Interface mutations in a minibinder designed against a Brevundimonas DUF3297 protein

The target was a DUF3297 family protein from Brevundimonas, possibly represented here by a single domain. Its site consisted of β-strands bearing several hydrophobic side chains, bordered by loops rich in charged residues. All structures and binding outcomes described here were predicted by computation, and none was measured.

Target sequence: MSDTPPDRLSVDPDSPFHDAEVLQRDVGVRFKGEDKTNVEEYCVSEGWVRLAVGKGVDRRGKALTVKLQGPVEPYFRNG

Starting 77-residue minibinder: SKEELARELLRRVPNRDEFARRFLERNPGLSEEEAEEIFVEALIELIEALGNPEEVLSIDPEELEEFLRKYAERVLQ

The two are predicted to dock like this:
Amino acid sequence: MSDTPPDRLSVDPDSPFHDAEVLQRDVGVRFKGEDKTNVEEYCVSEGWVRLAVGKGVDRRGKALTVKLQGPVEPYFRNG
Amino acid sequence: SKEELARELLRRVPNRDEFARRFLERNPGLSEEEAEEIFVEALIELIEALGNPEEVLSIDPEELEEFLRKYAERVLQ
């Protein structure tokens, strides 16, 4: 069985990188060695995460996000 | 306090003067003081979201400017 989540994954169902089956396994993301609980999307090979920030919303009602460059380590919390 | 950290981070933001100037030009009714308070509030939110204040300074300046602009649009409404 796969021990690691995919290279790129998004929680946004409108994203081409959304994968509901993978997300059901409760994906955790470590960024620069720290667990982040607010990850909207990540890419390991390109080395970035996109984090949700606060309660701000854009014109489509989606949370504000910020993209950070750095080493990304996704893992399955449920084993 | 997070407010004190946010104010210190604001002083260290790369290209702060340049993007603050562009922000004020796009918002002519806004004072420098009001803009600074919005930026401080935005930085507090970023510190909370990142969990590490040092990470704020690793954000690409264009990405940070876009975030601050979007945050300010929400506040100014």

In the starting model, the binder met the target through helices 3, 4 and 5 and the loop preceding helix 5. Each design was made from, and compared with, the parent sequence, meaning the best one found up to that point.

1. Y71M+E73S altered helix 5, where Tyr71 rested on target Leu64 and Glu73 grazed target Arg59. The predicted effect on binding was an impairment. Met71 still met Leu64, but Ser73 had no stable partner, and binder Leu46 and Phe67 lost their contacts with target Val53 and Leu64, respectively. A flexible methionine may have supported the surrounding packing less well than a ring.

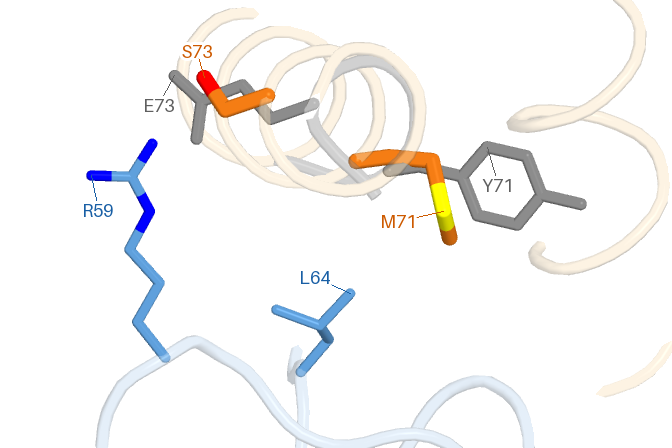
Y71M+E73S is shown near target Arg59 and Leu64, with old side chains in gray, new ones in orange and target residues in blue. The close-ups each come from a single predicted structure, whose polar contacts are dashed; the text goes by what most predictions agree on, which may be fewer bonds.

2. In E45Q+E73D, the residues replaced were Glu45, lightly touching target Val53 and Gly54, and Glu73, at the edge of target Arg59. The variant was predicted to perform on par with the parent sequence, which was retained. Gln45 kept the same light contacts, Asp73 made no lasting ones, and binder Leu46 left target Val53. Neither glutamate appeared to contribute much.

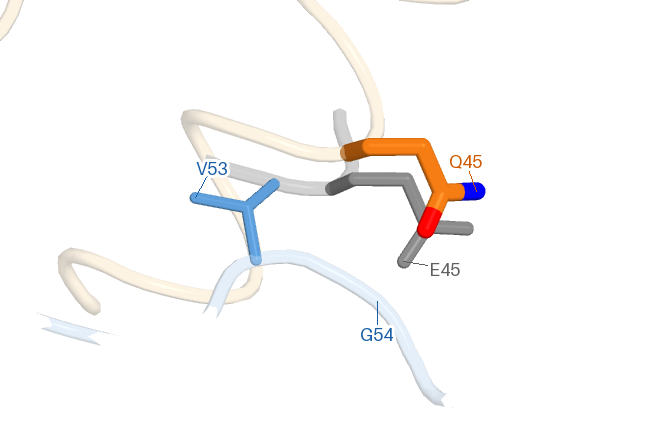
E45Q is shown beside target Val53 and Gly54.

3. E63L+K70N removed two charges from helix 5. Glu63 had formed a salt bridge with target Arg50, packed against target Val66 and Lys67, and hydrogen-bonded to the latter's backbone, while Lys70 lay on target Leu64. With these mutations, the binder ended up weaker in the prediction. Leu63 only brushed Lys67, and Asn70 scarcely reached Leu64. Leucine cannot replace the polar bonds of a carboxylate, which probably explained part of the loss.

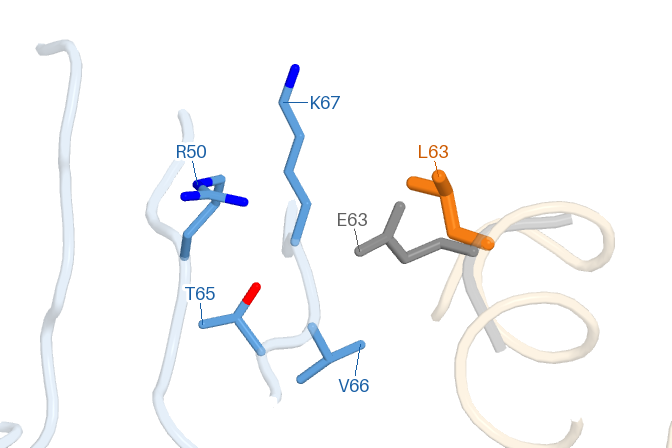
E63L is shown with target Arg50, Thr65, Val66 and Lys67.

4. L50Q+R74Q replaced Leu50, which contacted target Leu68 and made a backbone hydrogen bond to target Lys36, and Arg74, which skimmed target Gly56 and Val57. The computed outcome was a probable impairment. Gln50 preserved both interactions and Gln74 settled against Gly56, so the contacts did not explain the result. A polar amide may simply have been a poorer neighbour for Leu68.

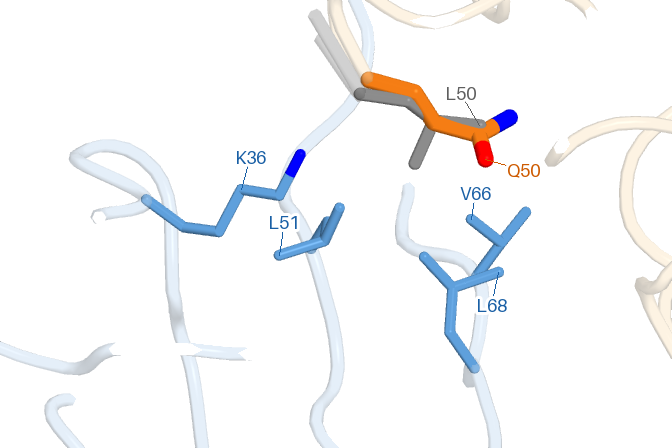
L50Q is shown among target Lys36, Leu51, Val66 and Leu68.

5. E45K+I59K put lysines in place of Glu45, near target Val53 and Gly54, and the loop residue Ile59, which sat against target Val66 and Leu68. This variant was predicted to perform far worse than the parent sequence. It could not be placed reliably on the target, leaving its contacts unknown. The cost of burying a charge against two hydrophobic residues was a plausible cause, although the charge reversal at binder position 45 may have contributed.

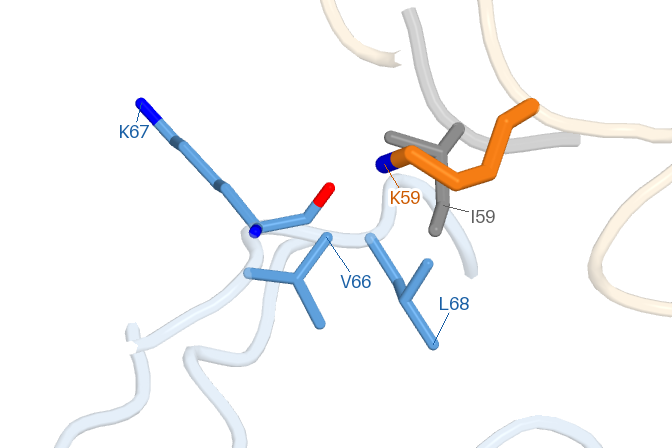
I59K is shown with target Val66, Lys67 and Leu68.

6. A49S+F67V changed two binder residues that packed against target Val53. Ala49 also made a backbone hydrogen bond to target Asn38, and Phe67 reached target Leu64. The binder ended up with much weaker predicted binding. Ser49 made only glancing contact with target Asn38, Val53 and Gly54, while Val67 met target Val66 in place of the ring's former partners. Both mutations likely loosened the hydrophobic cover over Val53.

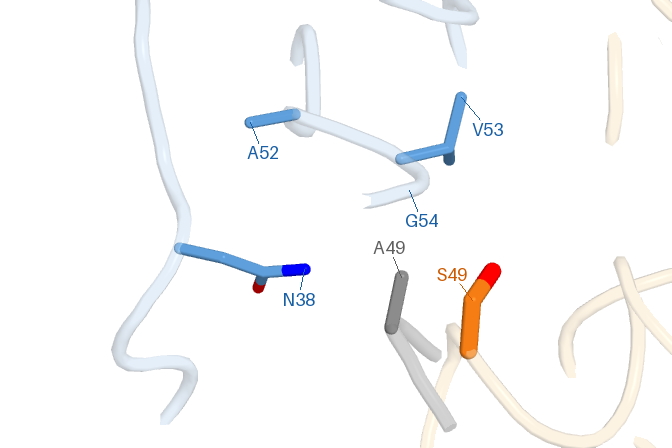
A49S is shown beside target Asn38, Ala52, Val53 and Gly54.

7. I59M+R74S exchanged the isoleucine lying on target Val66 and Leu68 and the arginine bordering target Gly56 and Val57. The prediction indicated an impairment. Met59 kept both partners, and Ser74 lightly touched target Val57 and Leu64. However, binder Phe67 and Tyr71 both came off Leu64, with Phe67 gaining target Val66, which suggested that helix 5 was seated less favourably.

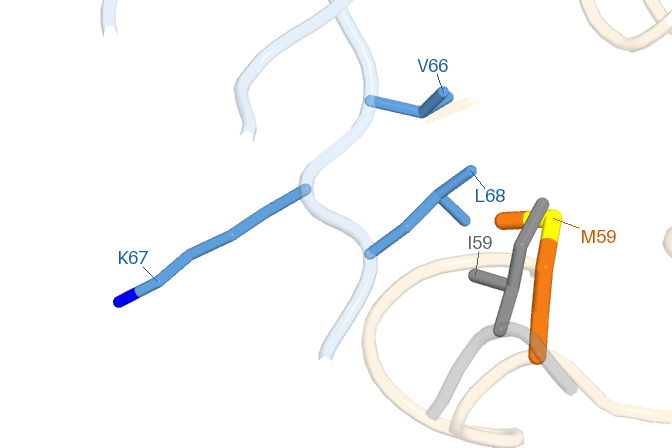
I59M is shown against target Val66, Lys67 and Leu68.

8. I59L+E63K combined a conservative mutation over target Val66 and Leu68 with a charge reversal at the glutamate bonded to target Arg50 and Lys67. Against the target, the variant was computed to perform far worse than the parent sequence. Leu59 retained its packing, but Lys63 held no stable contact, and binder Leu46 lost target Val53. A new salt bridge from binder Arg74 to target Asp58 did not compensate. Lys63 was probably repelled by the two basic target residues.

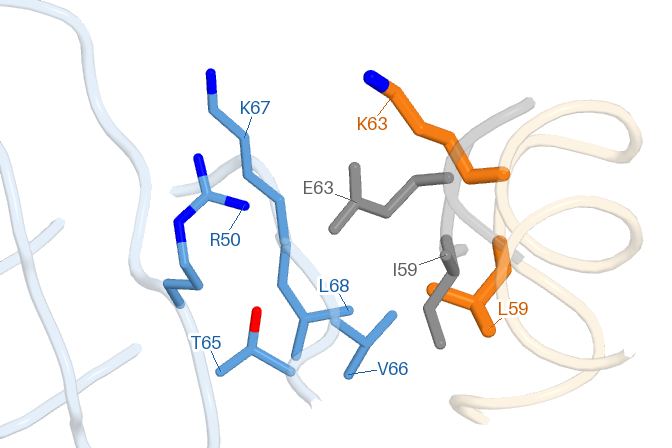
I59L+E63K is shown with target Arg50 and the strand from Thr65 to Leu68.

9. I59T+K70Q replaced Ile59, on target Val66 and Leu68, and Lys70, on target Leu64. The resulting binder was expected to be weaker. Thr59 reached only Leu68, and Gln70 made little contact with Leu64. Binder Glu63 also lost its packing against Val66 and its hydrogen bond to the backbone of target Lys67. The smaller, more polar threonine may have held this region less closely to the strand.

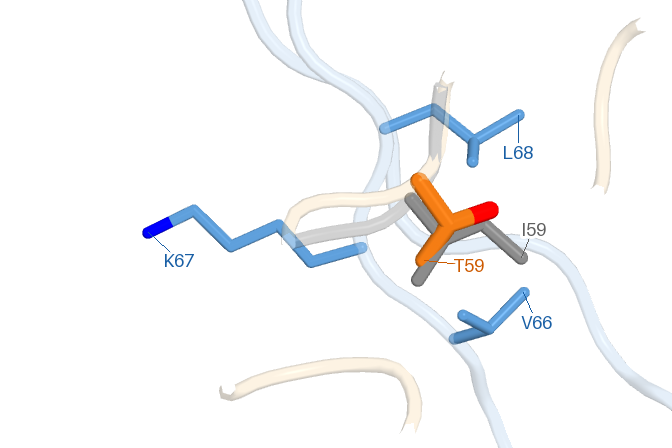
I59T is shown next to target Val66, Lys67 and Leu68.

10. A42G+L46V shortened two side chains in helix 3, where Ala42 had no stable target contact and Leu46 lay against target Val53 and Val66. The predicted effect was an improvement, and this design became the parent sequence. Val46 kept both partners, while Gly42 remained out of contact. Binder Ser58 gained packing against target Phe31, and binder Glu55 moved its salt bridge from target Lys32 to Lys36, approaching the like-charged target Glu34. Binder Ile59 and Glu63 lost contact with Val66. Smaller side chains may have let the binder settle toward Phe31, but neither mutation was tested alone.

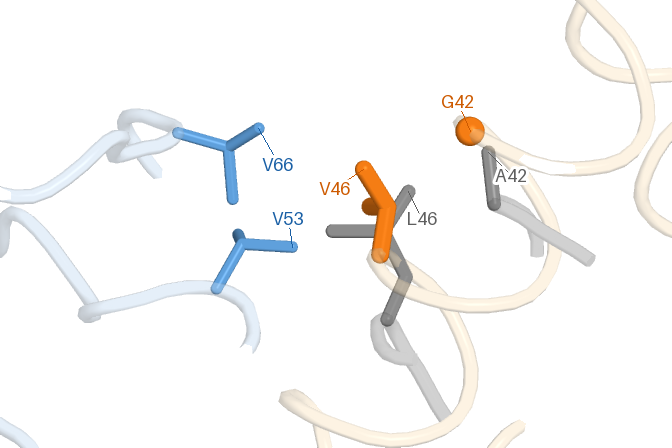
A42G+L46V is shown with target Val53 and Val66.

11. E55K+F67K affected both ends of the interface. In the new parent sequence, Glu55 packed against target Phe31 and Leu68 and paired with target Lys36, while Phe67 covered target Val53, Leu64 and Val66. The variant's predicted performance was far worse. The binder adopted a different pose, with neither lysine steadily engaged. Positive charge probably suited neither the neighbourhood of Lys36 nor the hydrophobic patch.

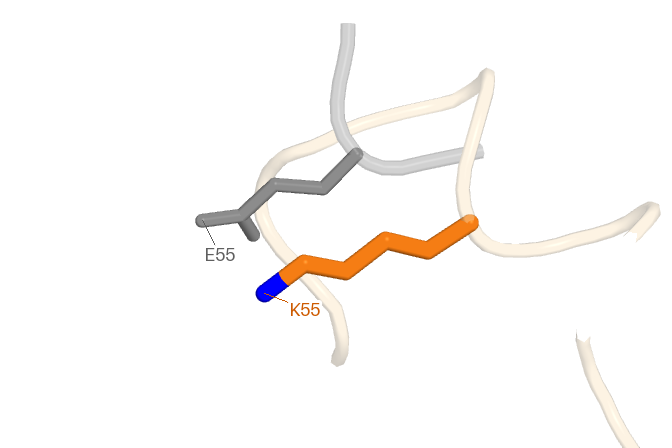
E55K is shown with the old binder laid onto the new pose and no target residue close enough to be drawn.

12. A49V+E55G enlarged the alanine contacting target Asn38 and Val53 and removed the side chain engaging target Phe31, Lys36 and Leu68. With this pair, the modelled binder ended up much weaker. Val49 packed against target Leu51 and Val53 but lacked the backbone hydrogen bond to Asn38. Gly55 made no lasting contact, and binder Ser58 lost Leu68. The added hydrophobic contact apparently could not offset these losses.

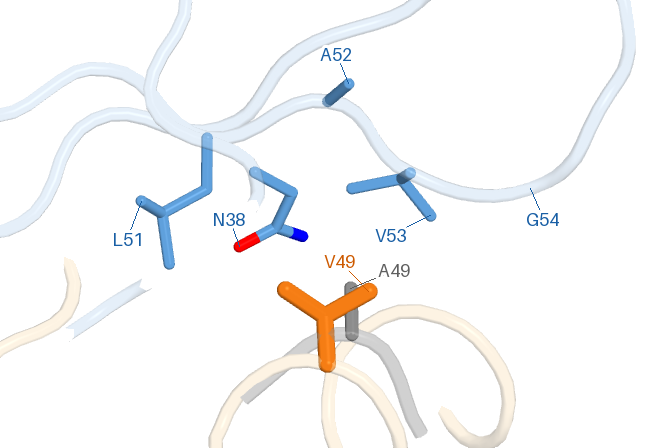
A49V is shown among target Asn38, Leu51, Ala52, Val53 and Gly54.

13. E55I+Y71F removed polar groups from Glu55, the partner of target Phe31, Lys36 and Leu68, and from Tyr71, on target Leu64. The computed result was a probable impairment. Phe71 stayed on Leu64, whereas Ile55 kept only Leu68. Binder Ser58 lost target Phe31 and a hydrogen bond to target Lys32, and target Val66 was now met by binder Ile59 but no longer by Val46. Hydrophobic bulk seemed a poor substitute for the acid at binder position 55.

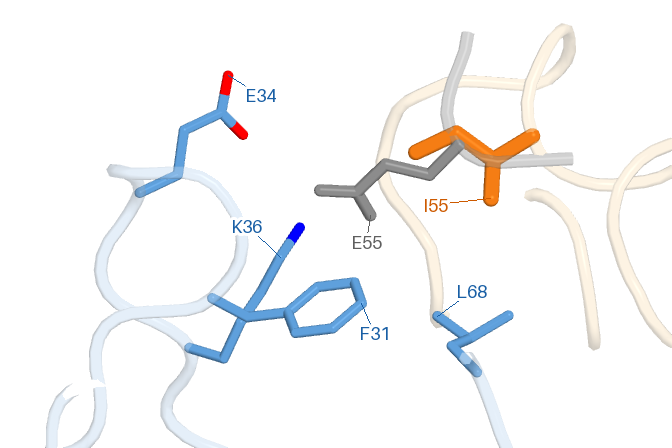
E55I is shown with target Phe31, Glu34, Lys36 and Leu68.

14. K70N+Y71M changed two neighbours resting on target Leu64, of which Lys70 now also formed a salt bridge with target Asp58. The variant was predicted to perform worse than the parent sequence. Both new residues only grazed Leu64, and the salt bridge disappeared. Binder Asp60 lost its packing and backbone pairing with target Lys67, and binder Phe67 left target Val66. Although binder Ile59 gained Val66 and Arg74 gained Leu64, helix 5 had probably lost some of its hold on the target loop.

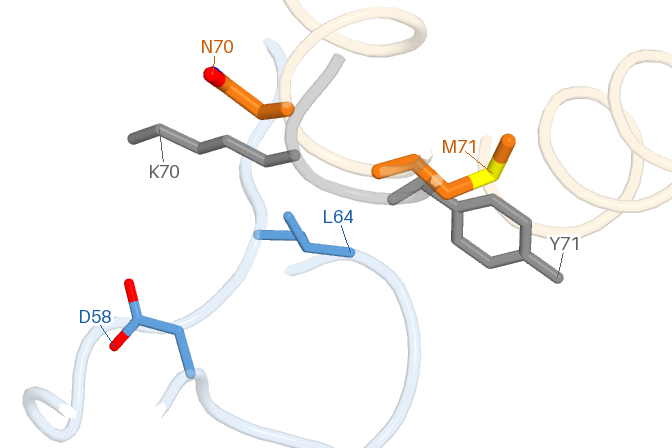
K70N+Y71M is shown beside target Asp58 and Leu64.

15. F67Y+R74G added a hydroxyl to the ring covering target Val53, Leu64 and Val66, and removed an arginine in marginal contact with target Gly56, Val57 and Leu64. The design was predicted to bind much like the parent sequence and was not carried forward. Tyr67 kept all of the ring's partners, Gly74 had no steady contact, and binder Lys70 gained packing against target Asp58. Either aromatic residue appeared adequate, and the arginine seemed dispensable.

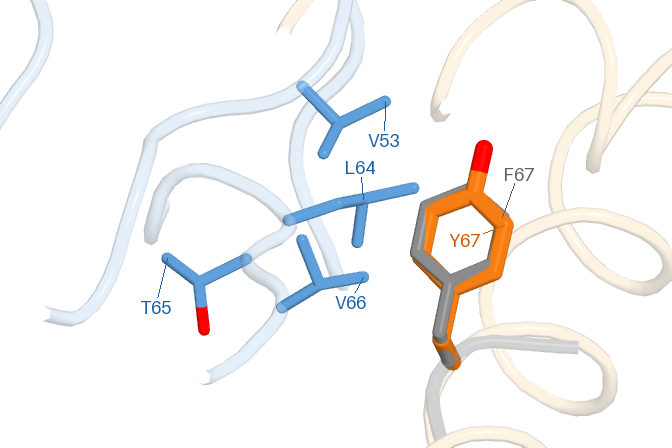
F67Y is shown over target Val53, Leu64, Thr65 and Val66.

16. E37R+E55D reversed the charge of Glu37, a helix 3 residue without stable target contact, and shortened the acid that met target Phe31, Lys36 and Leu68. The prediction was a probable improvement, and both mutations were kept. Asp55 retained the packing and formed salt bridges with both target Lys32 and Lys36, though it remained near target Glu34. Binder Ile59 regained target Val66 as binder Phe67 lost it. The shorter acid may have fitted better between the lysines, but an indirect effect of Arg37, which stayed out of contact, could not be excluded.

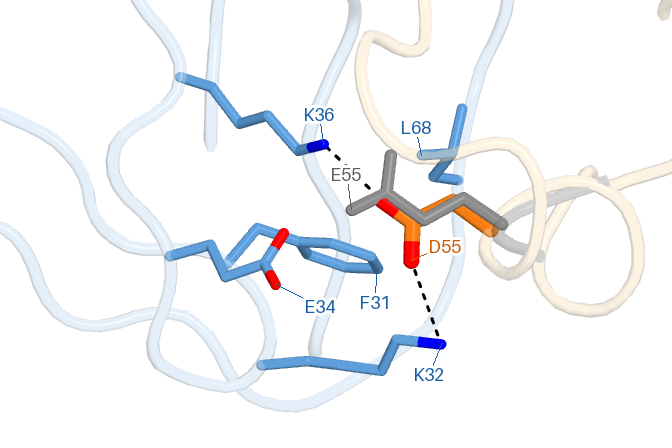
E55D is shown among target Phe31, Lys32, Glu34, Lys36 and Leu68.

The best design overall was design 16, carrying E37R+A42G+L46V+E55D. It was predicted to bind better than the starting sequence, and its interface was modelled with confidence.

Final sequence: SKEELARELLRRVPNRDEFARRFLERNPGLSEEEAERIFVEGLIEVIEALGNPEDVLSIDPEELEEFLRKYAERVLQ

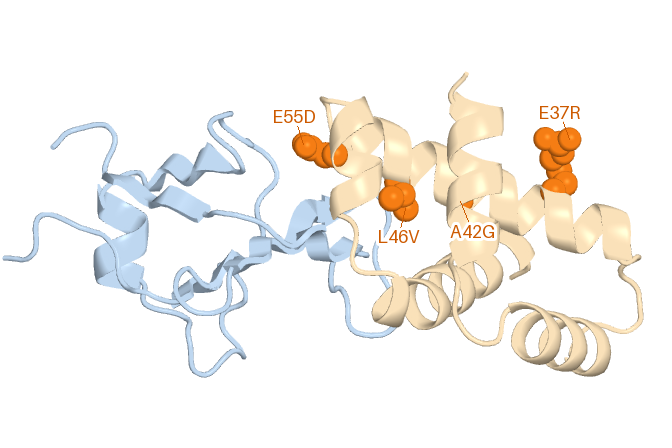
The final complex is shown with the target in pale blue, the binder in pale orange and the side chains that differ from the start as orange spheres.

Because mutations came in pairs, the preferences of single positions remained inferences. The predictions favoured a closely fitted hydrophobic surface over target Val53, Leu64, Val66 and Leu68. On the binder, this meant valine at 46 (with glycine at 42), a small alanine at 49, leucine at 50, isoleucine at 59, an aromatic ring at 67 and tyrosine at 71. Backbone hydrogen bonds from binder Ala49, Leu50, Ser58 and Asp60 to target Asn38, Lys36, Gln69 and Lys67, respectively, accompanied this packing.

Around that surface, the predictions favoured complementary charges: an acid at binder position 55, preferably aspartate, for target Lys32 and Lys36; glutamate at 63 for target Arg50; and lysine at 70 for target Asp58 and Leu64. Binder positions 45, 73 and 74 each tolerated at least one replacement. The changes to avoid, by the same predictions, were removing or reversing the acids at 55 and 63, placing polar or charged residues on the hydrophobic face, enlarging Ala49, shortening Lys70, and giving up the rings at 67 and 71.